Substitutions in a minibinder against a bacterial nucleotidyltransferase family protein

The target is a bacterial nucleotidyltransferase family protein.

Target sequence: MNLVTAVQALVDAGVDFVIIGGWSAILHGSSFNTNDLDLCFSRRTENLRRLARALAAFHPRLRDLPEDVPFVWDEVTLRNGTIFTLSTDCGAIDLLAEVSGLGGFEEVKASSILVRAFDRDVWTLDLPNLIRAKRAAGREKDLRVLPELEGLLEAEQEE

Starting binder sequence: MEFKLSKPPSELSIREQAKEFIKFLDELVEKEYGDILEKLPEEERKKYRKYMAKDLEEEIKDIGDKYLGNLGRILANNFIRYLRSQ

Co-folded model of the target and the binder:
């Protein structure tokens, strides 16, 4: 199974989420390559239930937990954290309730666009706010992609 | 009993921090309730473990949040649920 399968499952379950990070850059035409799927998710109770159910079949675990430490995947676990760096049968998925430079899910969703990808309609950050988020995150890998993204933005504005 | 990482956080991986916190929680339970659990008949231990989990929940969550933030909140909640299920 792959990360496209996970995105499709989330959409089909009606989960409220926004694709962010490297996959958002790819959706805007970046040549950036990444193995991790980064998502911003709503913390509304109904959404946490849908999110927990949608990913349950992929056996999510926190990547950084020792294997002998028990981990319970459900809505309650999701309510008790704001960042989940998961290993799943589909690959690595990072779930964030908030995005540096942008805020919580409502702010992120207001800064996003609907695009057709993976045989589904999916939300992703618009290009200006993707740039803002990467600048705010400030990691070397985030800063390294900024010139390309800024160039893509300039190309859009010229036409 | 207080929680203290063996090294500054910048010198420990997330995995190492998790291990140290879980070790602390195990030691806390053993210190506070180990003798009592050993003395109880098996049918009473189930009820007492649920009481014990309830008694420790706020403290363990507060310690987790204070010293490890997001990771601590997740680990604390997970540990409490583990105690309740035994």
């Amino acid at each position: 199974m792959n990360l496209v399968t996970a995105v499709q499952a989330l959409v089909d379950a009606g989960v409220d989420f926004v694709i962010i990070g490297g996959w958002s850059a790819i959706l805007h035409g970046s040549s950036f390559n990444t193995n991790d799927l980064d998502l911003c998710f709503s913390r509304r109770t109904e959404n946490l239930r849908r999110l927990a159910r949608a990913l349950a079949a992929f056996h999510p675990r926190l990547r950084d937990l020792p294997e002998d430490v028990p981990f319970v995947w459900d809505e309650v676990t999701l309510r008790n954290g704001t960042i989940f760096t998961l290993s799943t049968d589909c690959g690595a998925i990072d779930l964030l309730a908030e995005v540096s430079g942008l805020g919580g899910f409502e702010e992120v969703k207001a800064s996003s666009i609907l695009v057709r990808a993976f045989d589904r309609d999916v939300w992703t950050l618009d290009l200006p706010n993707l740039i803002r988020a990467k600048r705010a995150a400030g990691r070397e890998k985030d800063l390294r992609v900024l010139p390309e993204l800024e160039g893509l933005l300039e190309a859009e504005q010229e036409e | 009993m207080e929680f203290k990482l063996s090294k500054p956080p910048s010198e420990l991986s997330i995995r190492e921090q998790a291990k140290e916190f879980i070790k602390f929680l195990d030691e806390l339970v053993e210190k506070e309730y180990g003798d009592i659990l050993e003395k109880l008949p098996e049918e009473e231990r189930k009820k007492y473990r649920k009481y014990m989990a309830k008694d420790l929940e706020e403290e363990i969550k507060d310690i987790g949040d204070k010293y490890l933030g997001n990771l601590g909140r997740i680990l604390a909640n997970n540990f409490i649920r583990y105690l309740r299920s035994q």

All structures and outcomes described here are computed predictions, not measurements.

The binder variant R15S/N70D is predicted to bind worse than the starting design. In the parent, Arg15 on helix 1 rests against target Pro66, while Asn70 on helix 3 hydrogen-bonds to target Thr82 and to the backbone of Thr82 and Ile83. Serine shortens the first side chain and aspartate charges the second. No reliable pose emerges, and the two effects cannot be separated.

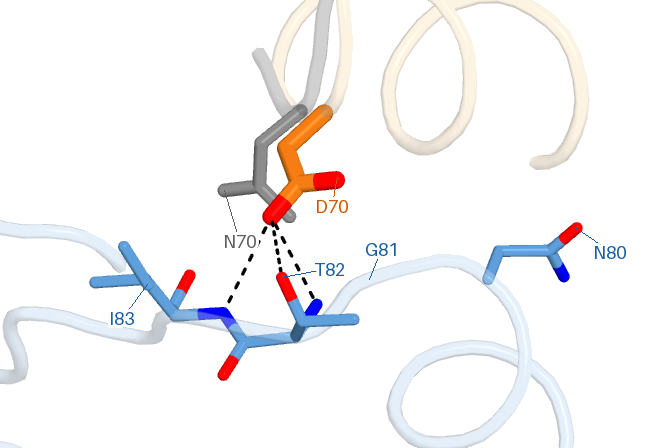
N70D beside target Asn80, Gly81, Thr82 and Ile83, with the old side chain gray, the new one orange and target residues blue. Each close-up shows one of several predicted models, with close polar atoms joined by dashes; only those that persist from model to model count as bonds in the text.

N77D, on helix 3, gives a predicted gain. Aspartate lies against target Asn80 just as asparagine did, but nearby, binder Arg73 acquires a hydrogen bond to the Asn80 backbone, and binder Ile74 and Asn78 now touch target Phe71. A change of charge without a change of size may let the helix settle more closely. This variant becomes the parent.

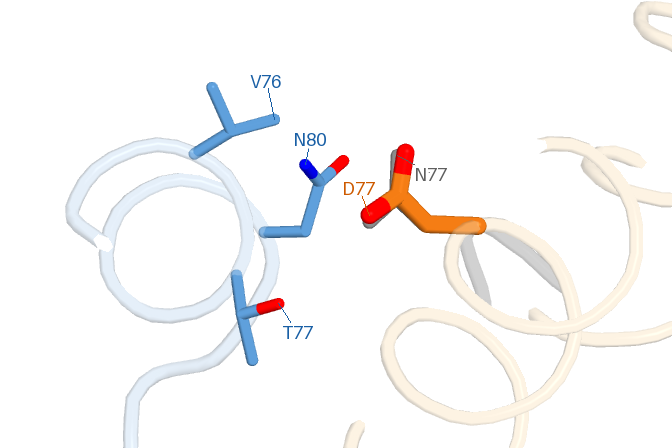
N77D with target Val76, Thr77 and Asn80.

E20Q/N70D/N78Q is predicted to bind far worse. Binder position 20, on helix 1, has no lasting target contact in either form. Asp70 keeps the hydrogen bonds to target Thr82 but loses hold of Ile83. On helix 3, Gln78 preserves the bonds to target Thr77 and the Val72 backbone, though it no longer packs against Val72. The recently gained contacts of binder Arg73 and Ile74 also disappear, suggesting a looser helix 3, and the parent is retained.

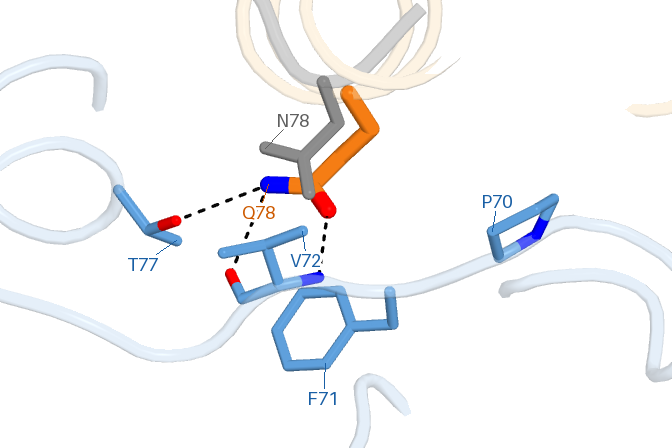
N78Q with target Pro70, Phe71, Val72 and Thr77.

I22V/R73M/Y82S is predicted to weaken binding. On helix 1, Val22 still reaches target Val69. On helix 3, Met73 cannot donate the hydrogen bond that arginine made to the target Asn80 backbone, and Ser82 gives up the tyrosine's contact with target Pro70. Binder Arg81 also leaves target Val72. The lost packing plausibly outweighs new hydrogen bonds from binder Arg15 to the backbone of target Arg63 and Leu65, and the variant is dropped.

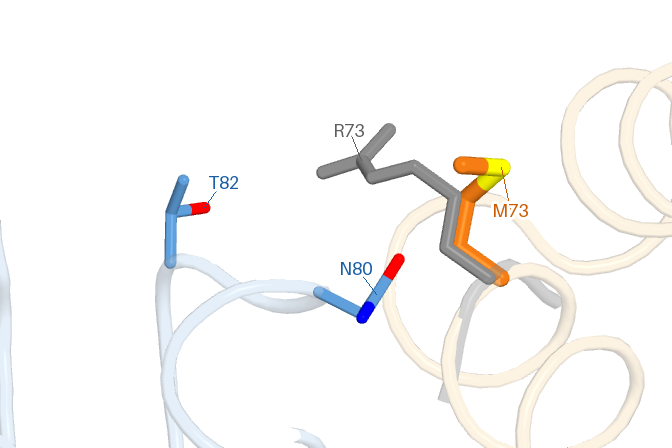
R73M with target Asn80 and Thr82.

For I14N/N70D, the result is a large predicted loss. Asn14, on helix 1, adds a hydrogen bond to target Asp64, which isoleucine only touched. Asp70 retains the hydrogen bonds of Asn70 while trading its packing on target Ile83 for Gly81, and binder Arg15 again finds the target backbone. Against this, binder Ile74 loses target Phe71 and binder Asn78 loses its bond to target Thr77. These mixed changes do not explain so large a loss. The parent stands.

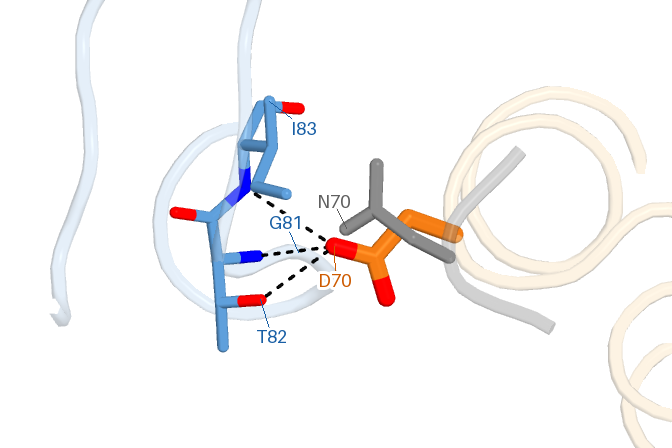
N70D with target Gly81, Thr82 and Ile83.

N70D/R81H is predicted to bind much worse and is discarded. In the parent, Arg81 on helix 3 lies across target Val72 and Val76, forms a salt bridge with Asp74 and hydrogen-bonds to Thr77. Histidine is shorter and mostly neutral, so it is unlikely to do all of this. The variant cannot be placed with confidence, however, and Asp70 may contribute.

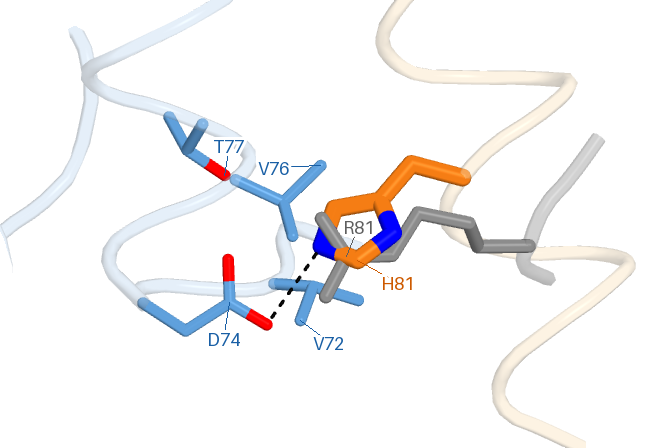
R81H with target Val72, Asp74, Val76 and Thr77.

A large predicted loss follows from I14W/L75K, leaving the parent unchanged. Binder Ile14 sits against target Asp64, and Leu75 on helix 3 only grazes target Leu65 and Val69. Tryptophan may crowd the target loop, while lysine brings a charge into greasy surroundings and could disturb the binder's own packing. Without a dependable pose, both explanations are tentative.

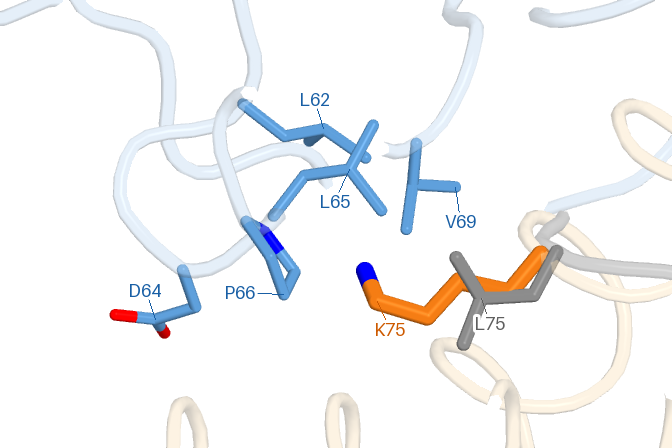
L75K with target Leu62, Asp64, Leu65, Pro66 and Val69.

I14E/R15E/R73K is predicted to weaken binding greatly, and it too is set aside. The parent's Ile14 and Arg15 meet target Asp64 and Pro66, in a loop that also carries Glu67 and Asp68. Glutamates facing this acidic stretch would be expected to repel it. Lys73 keeps its positive charge but may not reproduce the arginine's bond to the target Asn80 backbone. No credible complex is available to test either idea.

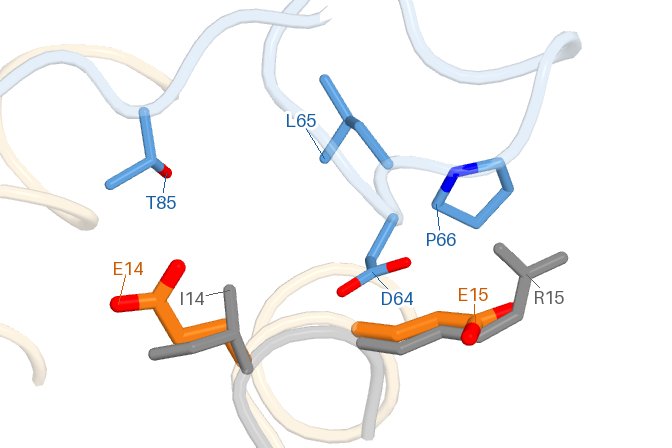
I14E and R15E with target Asp64, Leu65, Pro66 and Thr85.

I14N/N70W is predicted to bind far worse than the parent, which is kept. Binder Asn70 fits a small polar group against the target backbone at Thr82 and Ile83, an arrangement that a bulky indole is unlikely to match. The pose is uncertain, so any effect of Asn14 beside target Asp64 is unknown.

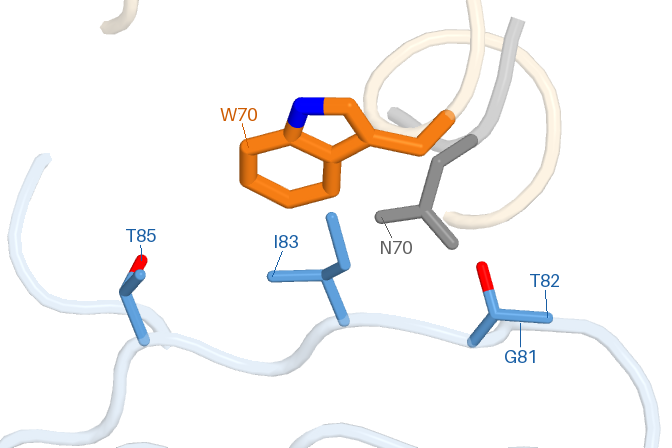
N70W with target Gly81, Thr82, Ile83 and Thr85.

With R73Q/R81F, there is a large predicted loss, and neither substitution is kept. Both remove arginines from helix 3. Glutamine has less reach toward the target Asn80 backbone. Phenylalanine could cover target Val72 and Val76, but it can neither pair with Asp74 nor hydrogen-bond to Thr77. These are chemical inferences, as the variant has no well-defined placement.

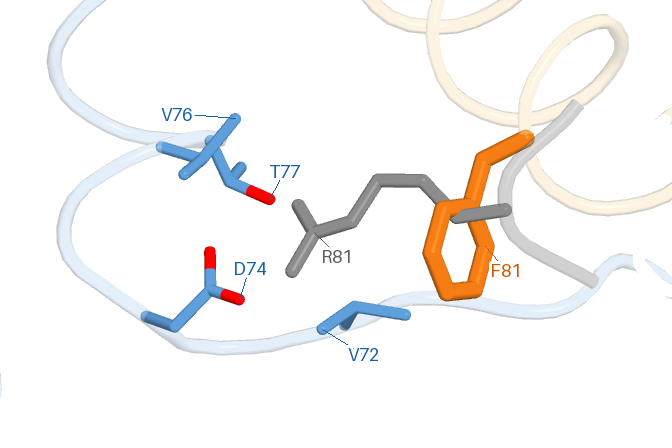
R81F with target Val72, Asp74, Val76 and Thr77.

D26K/K31E is predicted to bind better and becomes the parent. Neither helix 1 position holds a steady target contact before or after. Binder Ile14 actually loses target Asp64, and binder Arg73 loses its bond to target Asn80, so contacts do not account for the gain. Net charge is unchanged, but replacing an acid with a base near target Asp68 may improve the local electrostatics.

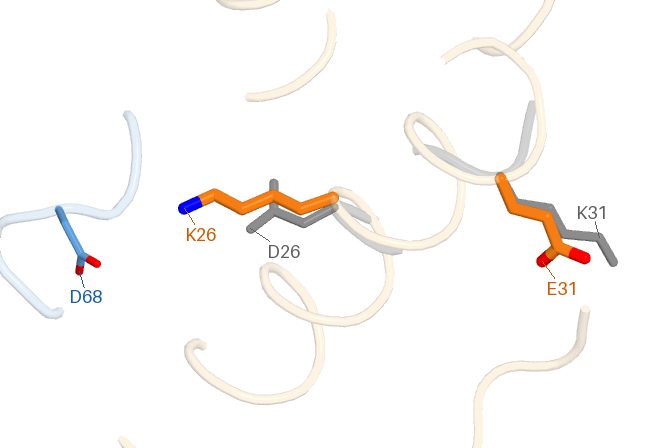
D26K and K31E with target Asp68.

I14N/N70D/N78Q is predicted to strengthen binding. Asn14 restores contact with target Asp64. Asp70 keeps the backbone bonds to target Thr82 and Ile83, adds a hydrogen bond to the Thr82 side chain, and packs against Gly81 and Thr82 in place of Ile83. Gln78 reproduces the contacts of Asn78. Binder Arg15 leaves target Pro66 to bond with the Arg63 and Leu65 backbone and form a salt bridge with Glu67, while binder Ile74 loses target Leu62 and Phe71. Each substitution appeared earlier in a losing variant, so their value seems to depend on the combination or on the parent, which now carries Lys26 and Glu31. All three are carried forward.

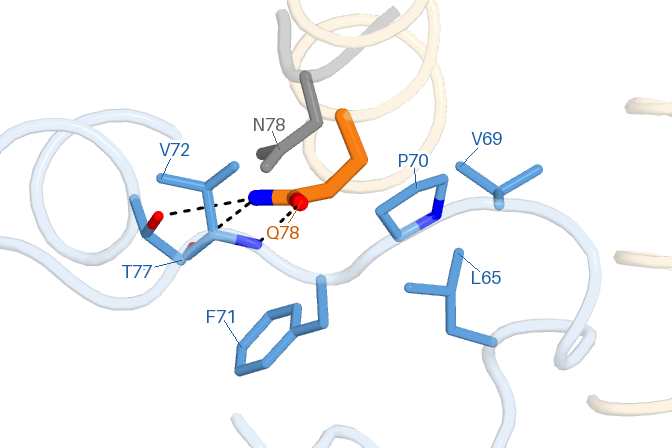
N78Q with target Leu65, Val69, Pro70, Phe71, Val72 and Thr77.

D77R/R81M produces a large predicted loss and is not adopted. Arginine reverses the charge and adds bulk where binder Asp77 lay against target Asn80. Methionine at binder position 81 could pack on the target valines but cannot form the salt bridge to target Asp74. No trustworthy pose results, as with the other variants lacking Arg81, although each of these includes a second substitution.

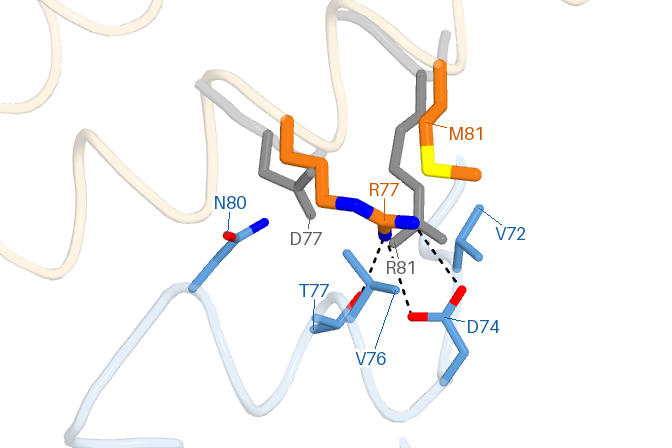
D77R and R81M with target Val72, Asp74, Val76, Thr77 and Asn80.

K50E/K61F brings a predicted gain and replaces the parent. Both positions are on helix 2, and neither lysine had a persistent target contact. Glu50 still has none, whereas Phe61 packs against target Asn80, and binder Asp77 now hydrogen-bonds to that same residue. The ring may steady Asn80 for this bond, but Phe61 is not tested apart from Glu50.

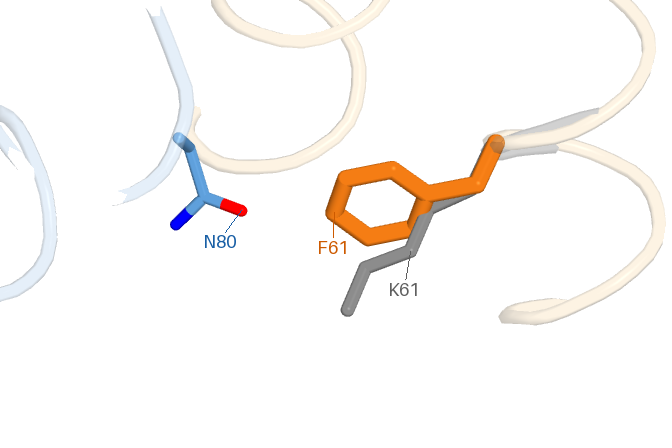
K61F with target Asn80.

I74F, on helix 3, is predicted to bind far worse. Isoleucine nestles against target Gly81 and Phe84, whereas phenylalanine meets Leu62, Phe71 and Thr77, and the binder shifts. Helix 1 picks up packing on target Leu65, Pro66 and Pro70 through Arg15 and Ile22. However, binder Asn14 loses target Asp64, Ile22 loses Pro66, and the salt bridge from Arg15 to target Glu67 breaks. The ring appears too large for the original site, and the parent is retained.

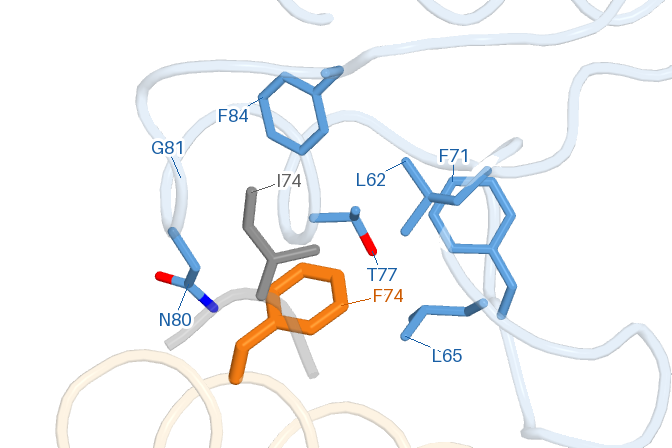
I74F with target Leu62, Leu65, Phe71, Thr77, Asn80, Gly81 and Phe84.

The best design overall carries I14N/D26K/K31E/K50E/K61F/N70D/N77D/N78Q. It is predicted to bind far better than the starting design, with a confidently modelled interface in which binder Lys26 now forms a salt bridge with target Asp68.

Final binder sequence: MEFKLSKPPSELSNREQAKEFIKFLKELVEEEYGDILEKLPEEERKKYREYMAKDLEEEIFDIGDKYLGDLGRILADQFIRYLRSQ

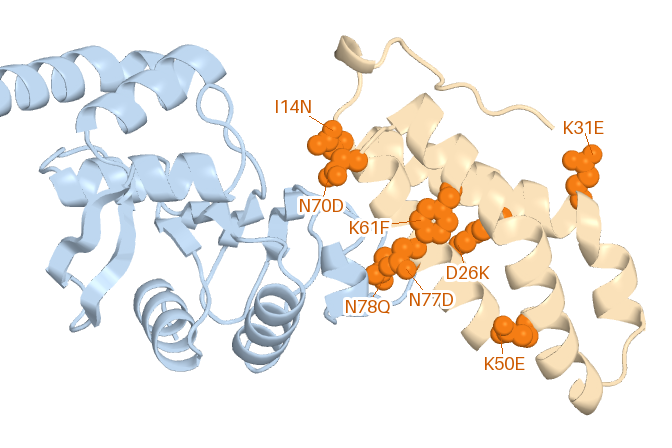
The final complex, with the target pale blue, the binder pale orange and side chains that differ from the start as orange spheres.

The predictions favor a binder whose helix 3 combines compact packing with polar anchors. Position 74 suits isoleucine against target Gly81 and Phe84. Position 70 suits a small hydrogen-bonding residue at target Thr82 and Ile83, with aspartate succeeding only in one combination. Position 77 favors aspartate beside target Asn80, with Phe61 from helix 2 alongside. An amide at 78 bonds to target Thr77 and the Val72 backbone, Arg81 spans the target valines and pairs with Asp74, and Tyr82 covers target Val69 and Pro70.

On helix 1, the predictions favor positive charges at 15 and 26 opposite target Glu67 and Asp68, a modest side chain at 14, and packing from Ala18, Lys19 and Ile22 around target Pro66 and Val69. The clearest thing to avoid is an aromatic ring at 74. On the evidence of combined substitutions only, the predictions also disfavor acids at 14 and 15, tryptophan at 14 or 70, lysine at 75, arginine at 77, serine at 15 or 82, and replacement of Arg81.